Engineer: The target is the bacterial hydrogenase maturation factor HypA: MKGERSMHEWALAESVIETVKESVRNRGRGRVVSVTLLFGELQAIDEEIFKSGLRYQLESSQSGGGEEYEEPVLISPDVFSVETEKASFLCNRCGNEWSFDSHPDLGDEEREAIHFMPEAAHAYMRCPACGSPDFSVERGRGVLVKSILFEEEE

The starting minibinder is: QNPDVDSMFAAFAKYREIIAEFDPSDSGEWSARDFVANGRRYRLRAQIISERDGRRRELTFRIRIERLQ

Here is the predicted structure of the unmutated complex.
């Protein structure tokens, strides 16, 4: 239970940390001042568990061990902020675009089901303009880095 | 298994590849990579904008993922 849930959020936290380090390292050296992350509305990711993974991994890797390395990129766990990206859907048949807020036929049970299992969206939704079940998720999936602000040395 | 998680890892892997190939002095160019996740084909597009203000540099990432087939 704890391990399975923590593996998803903590694996994403590790991937985010690596992305941030690589981005700054390729452009120089510095201290990370802020990182803005974009979480999709459809993600089944617990933000608190994710942030605990960030803190654990950063505190372990940057202050841990008996080995001292010259670390070109310093990241405090406190520099991360999360924004949510609203989900959007695009009808492949007619081109109509909609969100949960603009779909006339979704009730709370359906929205909750899609939140927990986004794959179920096709079972609960049709394009509100043409009725087609053939639509794509355009936004609201994934965890992305939106911006990194860092302070360069020299 | 959670297909959204698999897609997120694949997107981050392609994102990191695009960043690694990006010239540090370059800004504004879109890079693109196609990938397969959960039996579906996708295109990851990324634009990295680098702006300097004194000693601070801001990297802004615009990410678009399109389903191809």
């Amino acid at each position: 239970m704890k391990g399975e849930r923590s593996m998803h959020e903590w694996a994403l936290a590790e991937s985010v940390i690596e992305t941030v380090k690589e981005s700054v390292r390729n452009r120089g050296r510095g201290r990370v001042v802020s990182v803005t992350l974009l979480f999709g509305e459809l993600q089944a990711i617990d933000e608190e568990i994710f942030k605990s993974g960030l803190r654990y991994q950063l505190e372990s890797s940057q202050s841990g061990g008996g080995e001292e390395y010259e670390e070109p990129v310093l990241i405090s766990p406190d520099v991360f902020s999360v924004e949510t990206e609203k989900a959007s859907f695009l009808c492949n048949r007619c081109g109509n675009e909609w969100s949960f807020d603009s779909h006339p036929d979704l009730g709370d049970e359906e929205r909750e089901a899609i939140h927990f299992m986004p794959e179920a969206a096709h079972a609960y939704m049709r394009c509100p303009a043409c009725g087609s079940p053939d639509f794509s998720v355009e936004r609201g999936r994934g965890v992305l880095v939106k911006s990194i602000l860092f302070e360069e040395e020299e | 298994q959670n297909p959204d998680v698999d897609s997120m890892f694949a997107a981050f892997a392609k994102y990191r590849e695009i960043i690694a190939e990006f010239d540090p002095s370059d800004s504004g160019e879109w890079s693109a990579r196609d990938f397969v996740a959960n039996g579906r084909r996708y295109r990851l597009r990324a634009q990295i904008i680098s702006e300097r203000d004194g000693r601070r540099r801001e990297l802004t990432f615009r990410i678009r993922i399109e389903r191809l087939q």

Analyst: Every structure and every verdict on binding here comes from prediction, not measurement.

Engineer: The first step is Arg55→His, in a binder loop whose backbone hydrogen-bonds to that of target Glu152. What happens?

Analyst: The edit is predicted to be neutral and is not kept. His55 makes the same bond, probably because a link between backbones needs no particular side chain.

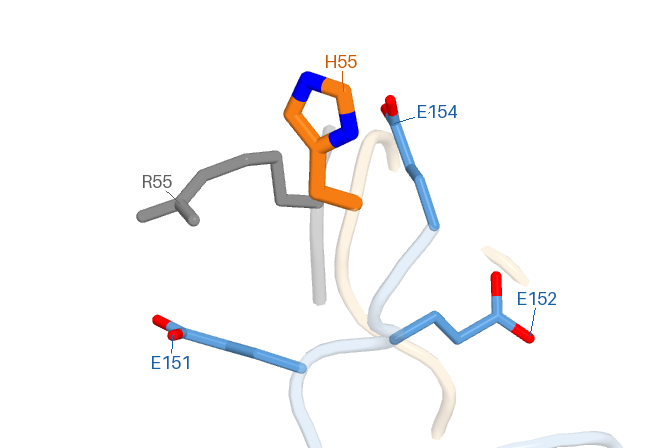
Arg55→His beside target Glu151, Glu152 and Glu154, with the old side chain gray, the new one orange and target residues blue. Dashes in these pictures mark polar contacts in a single prediction; only those that persist from model to model count as bonds in the text.

Engineer: What about Phe22→Ile, Arg55→Ala and Arg56→Glu together? Phe22 has no steady partner, Arg55 bonds to target Glu152, and Arg56, on the binder's third strand, lies against target Val33, Leu149 and Glu151.

Analyst: They are expected to reduce affinity greatly, so the starting design stays. Ala55 and Glu56 only graze Glu151, and the backbone bond is gone. An acid facing the target's glutamates may push this end of the strand away, though no edit is isolated.

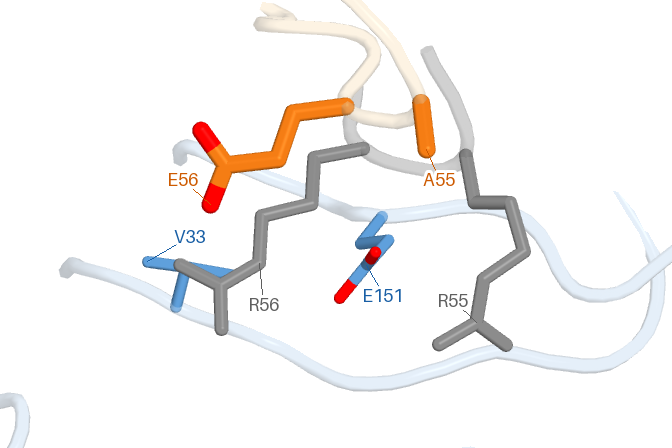
Arg56→Glu and Arg55→Ala near target Val33 and Glu151, with the old binder laid onto the new pose.

Engineer: In the binder's first helix, Ile19 rests against target Ser23. How does Ile19→Ala fare?

Analyst: Predicted affinity hardly moves, and Ile19 stays. Alanine still reaches Ser23, suggesting that bulk is dispensable here. Binder Ala20 gains contact with target Glu22, while binder Arg57 and Leu59 lose side contacts with target Phe150.

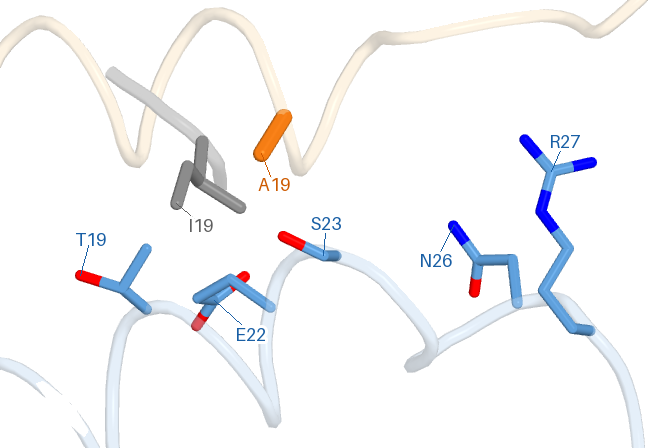
Ile19→Ala with target Thr19, Glu22, Ser23, Asn26 and Arg27.

Engineer: Take Val5→Tyr, Pro24→Thr and Arg55→Tyr. On the target, Val5 touches His8, Pro24 meets Asn26 and Arg27, and Arg55 bonds to Glu152.

Analyst: This step is predicted to be neutral and is set aside. Tyr5 keeps His8 and hydrogen-bonds to the backbone of target Ala44, and Tyr55 preserves the backbone link. However, Thr24 makes only glancing contacts and binder Arg52 loses its salt bridge to Glu152, so gains and losses may cancel.

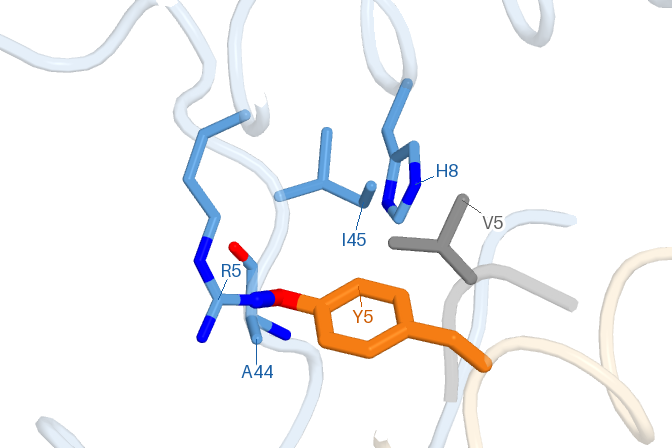
Val5→Tyr with target Arg5, His8, Ala44 and Ile45.

Engineer: And Phe22→Gln alone, at that loop position without a steady partner?

Analyst: It is expected to leave affinity about the same, so Phe22 remains. Gln22 just brushes target Arg27 and seems too peripheral to matter.

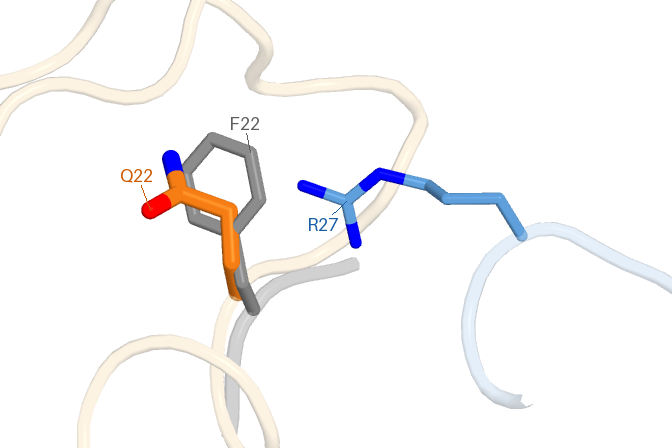
Phe22→Gln near target Arg27.

Engineer: Next come Asp4→Thr, Glu58→Asp and Phe61→Leu. Asp4 touches target Pro118, sits near Glu119 and forms a salt bridge with Arg141. On the third strand, Glu58 meets target Leu149, and Phe61 covers target Val145, Lys146 and Ile148.

Analyst: The set is predicted to destabilize the complex severely and is dropped. Thr4 loses the salt bridge and Asp58 only skims the target strand, while Leu61 retains its neighbors and its backbone bond to Lys146. Binder Arg57 and Leu59 also stop resting against target Phe150. Loosening helix and strand together may be the cause, but no single edit can be blamed.

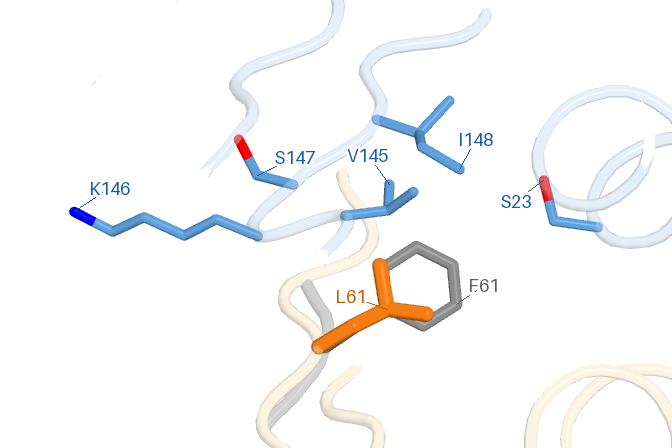
Phe61→Leu with target Ser23 and Val145 through Ile148.

Engineer: Binder Phe12, in the helix, sits against the target's hydrophobic Val16, Val143 and Leu144. What does Phe12→His do?

Analyst: It is expected to enhance affinity, giving the best design so far. His12 trades those contacts for a hydrogen bond to the Val143 backbone, and binder Arg16 gains one to target Ser15. Histidine probably satisfies a polar backbone group within this greasy patch, which phenylalanine cannot do.

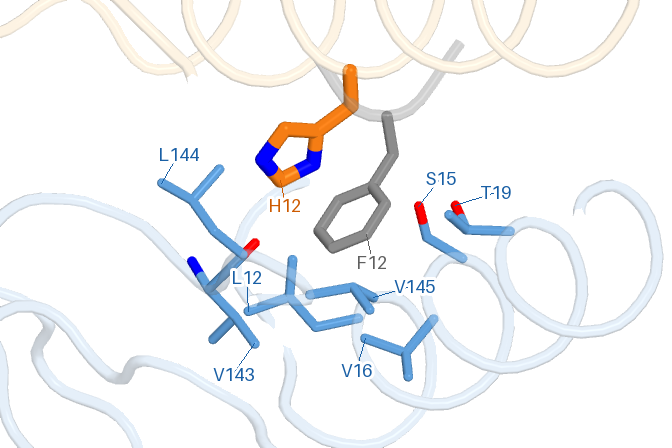
Phe12→His with target Ser15, Val16, Thr19, Val143 and Leu144.

Engineer: With His12 carried forward, consider Asp4→His, Phe9→Tyr and Ile63→Leu. Asp4 now lacks a steady contact, Phe9 touches target Leu12, and Ile63 touches target Leu144.

Analyst: Together they are predicted to be neutral, and none is kept. His4 reaches target Arg141, but Tyr9 has no lasting contact and Leu63 scarcely meets Leu144. The gain may offset the losses.

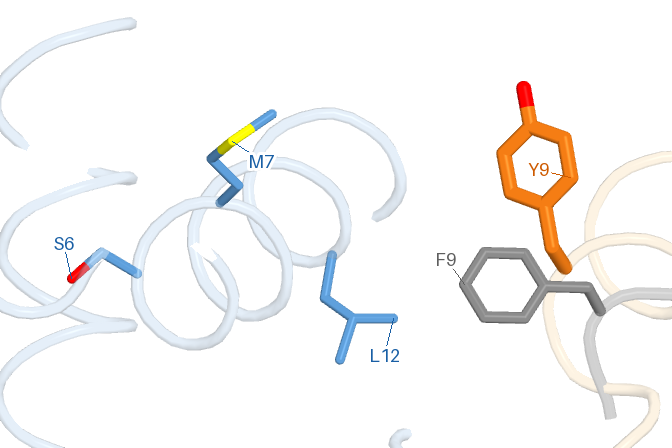
Phe9→Tyr with target Ser6, Met7 and Leu12.

Engineer: What of Gln1→Thr, where the binder's tip leans on target His122?

Analyst: No real change in affinity is expected, so Gln1 stays. Threonine finds no steady partner, which suggests that the contact at this probably mobile end contributes little.

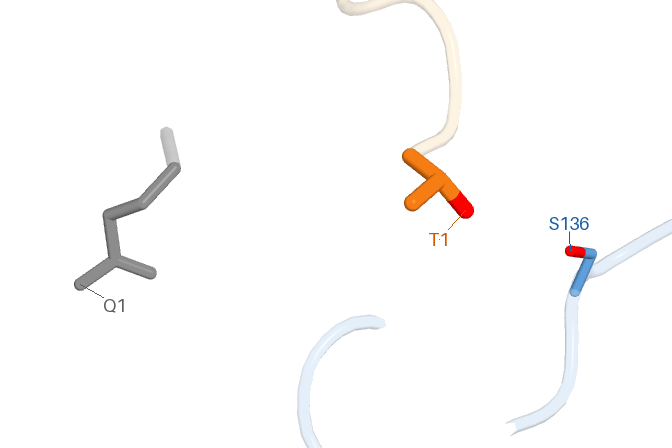
Gln1→Thr with target Ser136, the old binder laid onto the new pose.

Engineer: Binder Met8 currently just grazes target Gln43 and Gly142. How about Met8→Gln?

Analyst: The prediction is neutral, and Met8 remains. Gln8 contacts target Leu12 and Gly142 and hydrogen-bonds to the Val143 backbone. The contacts don't explain why this brings no benefit.

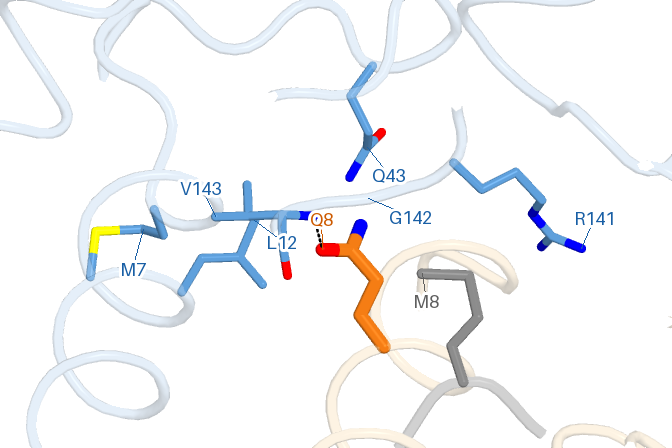
Met8→Gln with target Leu12, Gln43, Gly142 and Val143.

Engineer: Phe9→Val changes the helix residue lying against target Leu12. What is the outcome?

Analyst: The edit is predicted to stabilize the complex and joins His12 in the best design so far. Val9 still touches Leu12. Binder Asp4 regains its salt bridge to target Arg141, Met8 reaches target Leu144, and His12 meets target Val16. A smaller hydrophobic side chain may let the whole helix settle closer.

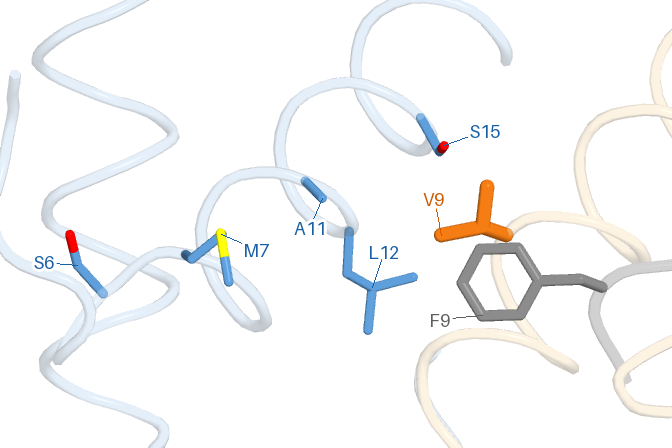
Phe9→Val with target Met7, Ala11, Leu12 and Ser15.

Engineer: On the third strand, take Leu59→Asp, Ile63→Lys and Arg64→Lys. Leu59 touches target Ser23 and pairs with the Ile148 backbone, Ile63 meets target Leu144, and Arg64 is near the like-charged target Arg139.

Analyst: This combination is predicted to be deleterious and is discarded. Asp59 keeps the backbone bond and swaps Ser23 for a salt bridge with target Arg27. Lys63 still meets Leu144, and Lys64 has no steady partner. Binder Met8, His12 and Tyr15 each lose a contact, so charges replacing the strand's hydrophobic residues may unsettle the helix too.

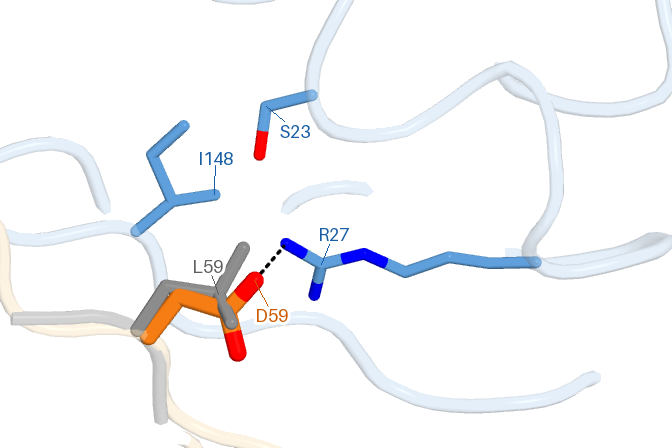
Leu59→Asp with target Ser23, Arg27 and Ile148.

Engineer: How do Arg45→Ile, Phe61→Ile and Arg64→Asn fare? Arg45, on the second strand, brushes target Glu138, Phe61 spans target Val145 through Ile148, and Arg64 is near target Arg139.

Analyst: Affinity is expected to hold roughly level, and the edits are not adopted. Ile45 has no stable contact. Ile61 keeps only Val145 and the backbone bond to Lys146, while Asn64 hydrogen-bonds to Arg139. Relief of repulsion may compensate for the thinner packing.

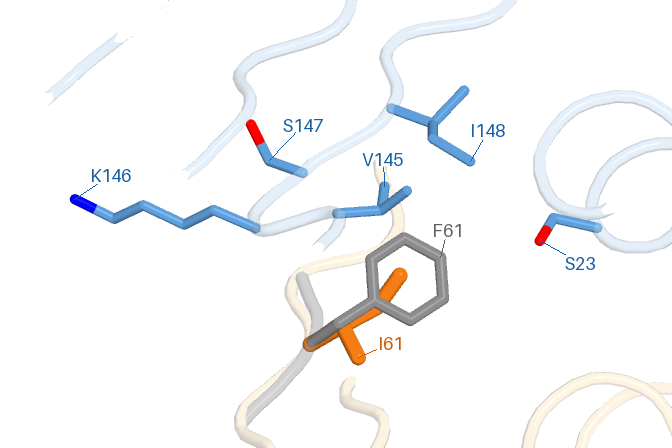
Phe61→Ile with target Ser23 and Val145 through Ile148.

Engineer: Binder Asp4 has its salt bridge to target Arg141. What follows from Asp4→Arg?

Analyst: The reversal is predicted to be neutral and is not kept. Arg4 lies against target Pro118 and Arg141 and forms a salt bridge with target Glu119. With both charges nearby, this site can apparently accommodate either sign.

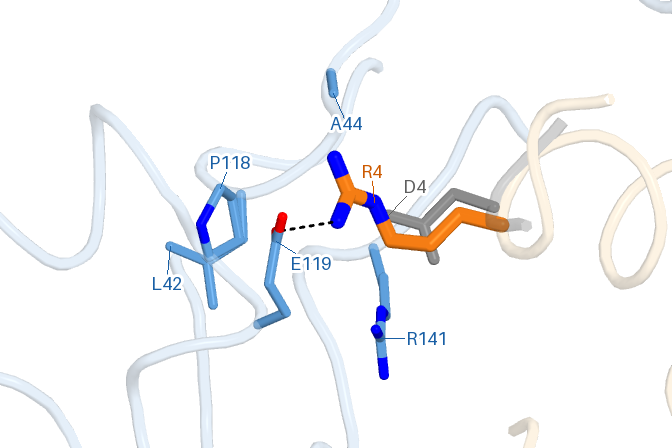
Asp4→Arg with target Pro118, Glu119 and Arg141.

Engineer: And Asp4→Glu, starting from that same bridge to Arg141?

Analyst: Predicted stability is essentially unchanged, so Asp4 stays. Glu4 lacks the bridge and only skims target Leu42, Gln43, Ala44, Pro118 and Glu119. That bridge alone seems to be worth little.

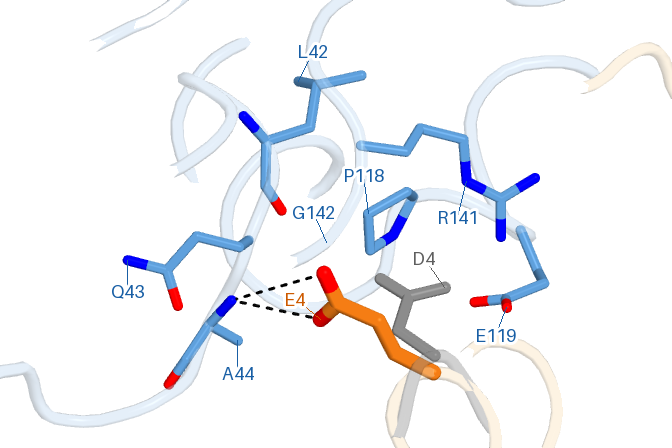
Asp4→Glu with target Leu42, Gln43, Ala44, Pro118, Glu119 and Arg141.

Engineer: Suppose Asp4→Glu comes with Ser7→Leu and Glu66→Arg. Asp4 pairs with target Arg141, while Ser7 in the helix and Glu66 on the third strand have no steady partners.

Analyst: The trio is predicted to be beneficial and is kept. Glu4 touches target Pro118 and bridges to Arg141, against which Leu7 also rests. Arg66 meets target Ser136 and forms a salt bridge with Glu138. Binder Arg64 now pairs with Glu138 too, and binder Tyr42 and Arg67 engage target Glu119. Since Glu4 alone is neutral, the gain probably involves Leu7, Arg66 or both.

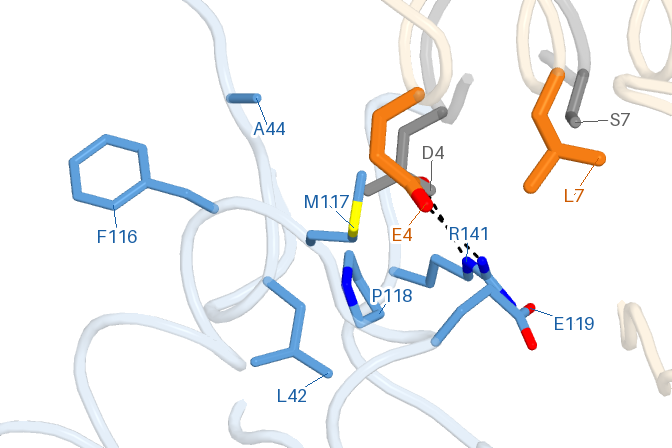
Asp4→Glu and Ser7→Leu with target Phe116, Pro118, Glu119 and Arg141.

Engineer: Which design is best overall?

Analyst: The one carrying Asp4→Glu, Ser7→Leu, Phe9→Val, Phe12→His and Glu66→Arg, which together are expected to enhance affinity greatly over the start. Its interface is confidently predicted, and its sequence is: QNPEVDLMVAAHAKYREIIAEFDPSDSGEWSARDFVANGRRYRLRAQIISERDGRRRELTFRIRIRRLQ

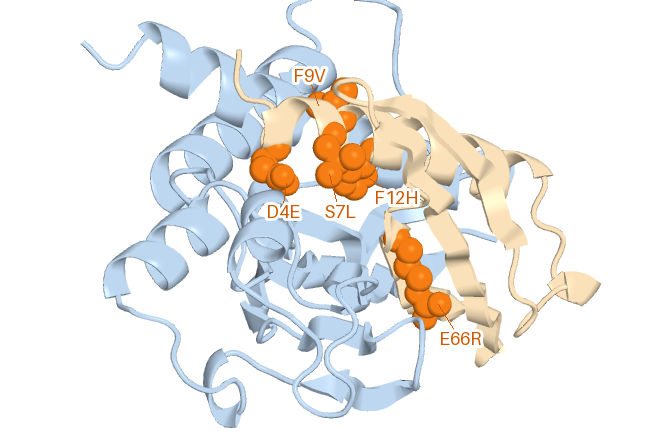
The final complex, with the target pale blue, the binder pale orange and side chains that differ from the start as orange spheres.

Engineer: So what does HypA want from a binder?

Analyst: The predictions favor a binder strand that pairs its backbone with the target's from Lys146 to Glu152, alongside a closely seated helix. In that helix they favor a small hydrophobic residue at position 9, against target Leu12, and histidine at 12, bonding to the backbone of target Val143. As a group, they also favor Glu4 and Leu7 around target Arg141 with Arg66 facing target Glu138.

Along the binder strand, the favored pattern keeps Arg56 beside target Glu151 and hydrophobic residues at 59, 61 and 63. Binder positions 1, 4, 8, 19, 22 and 55 each tolerate some change, and an extra hydrogen bond does not always help. The predictions argue against an acid at 56, charges at 59 and 63, and changing 4, 58 and 61 to Thr, Asp and Leu at once, although each of these warnings rests on combined edits.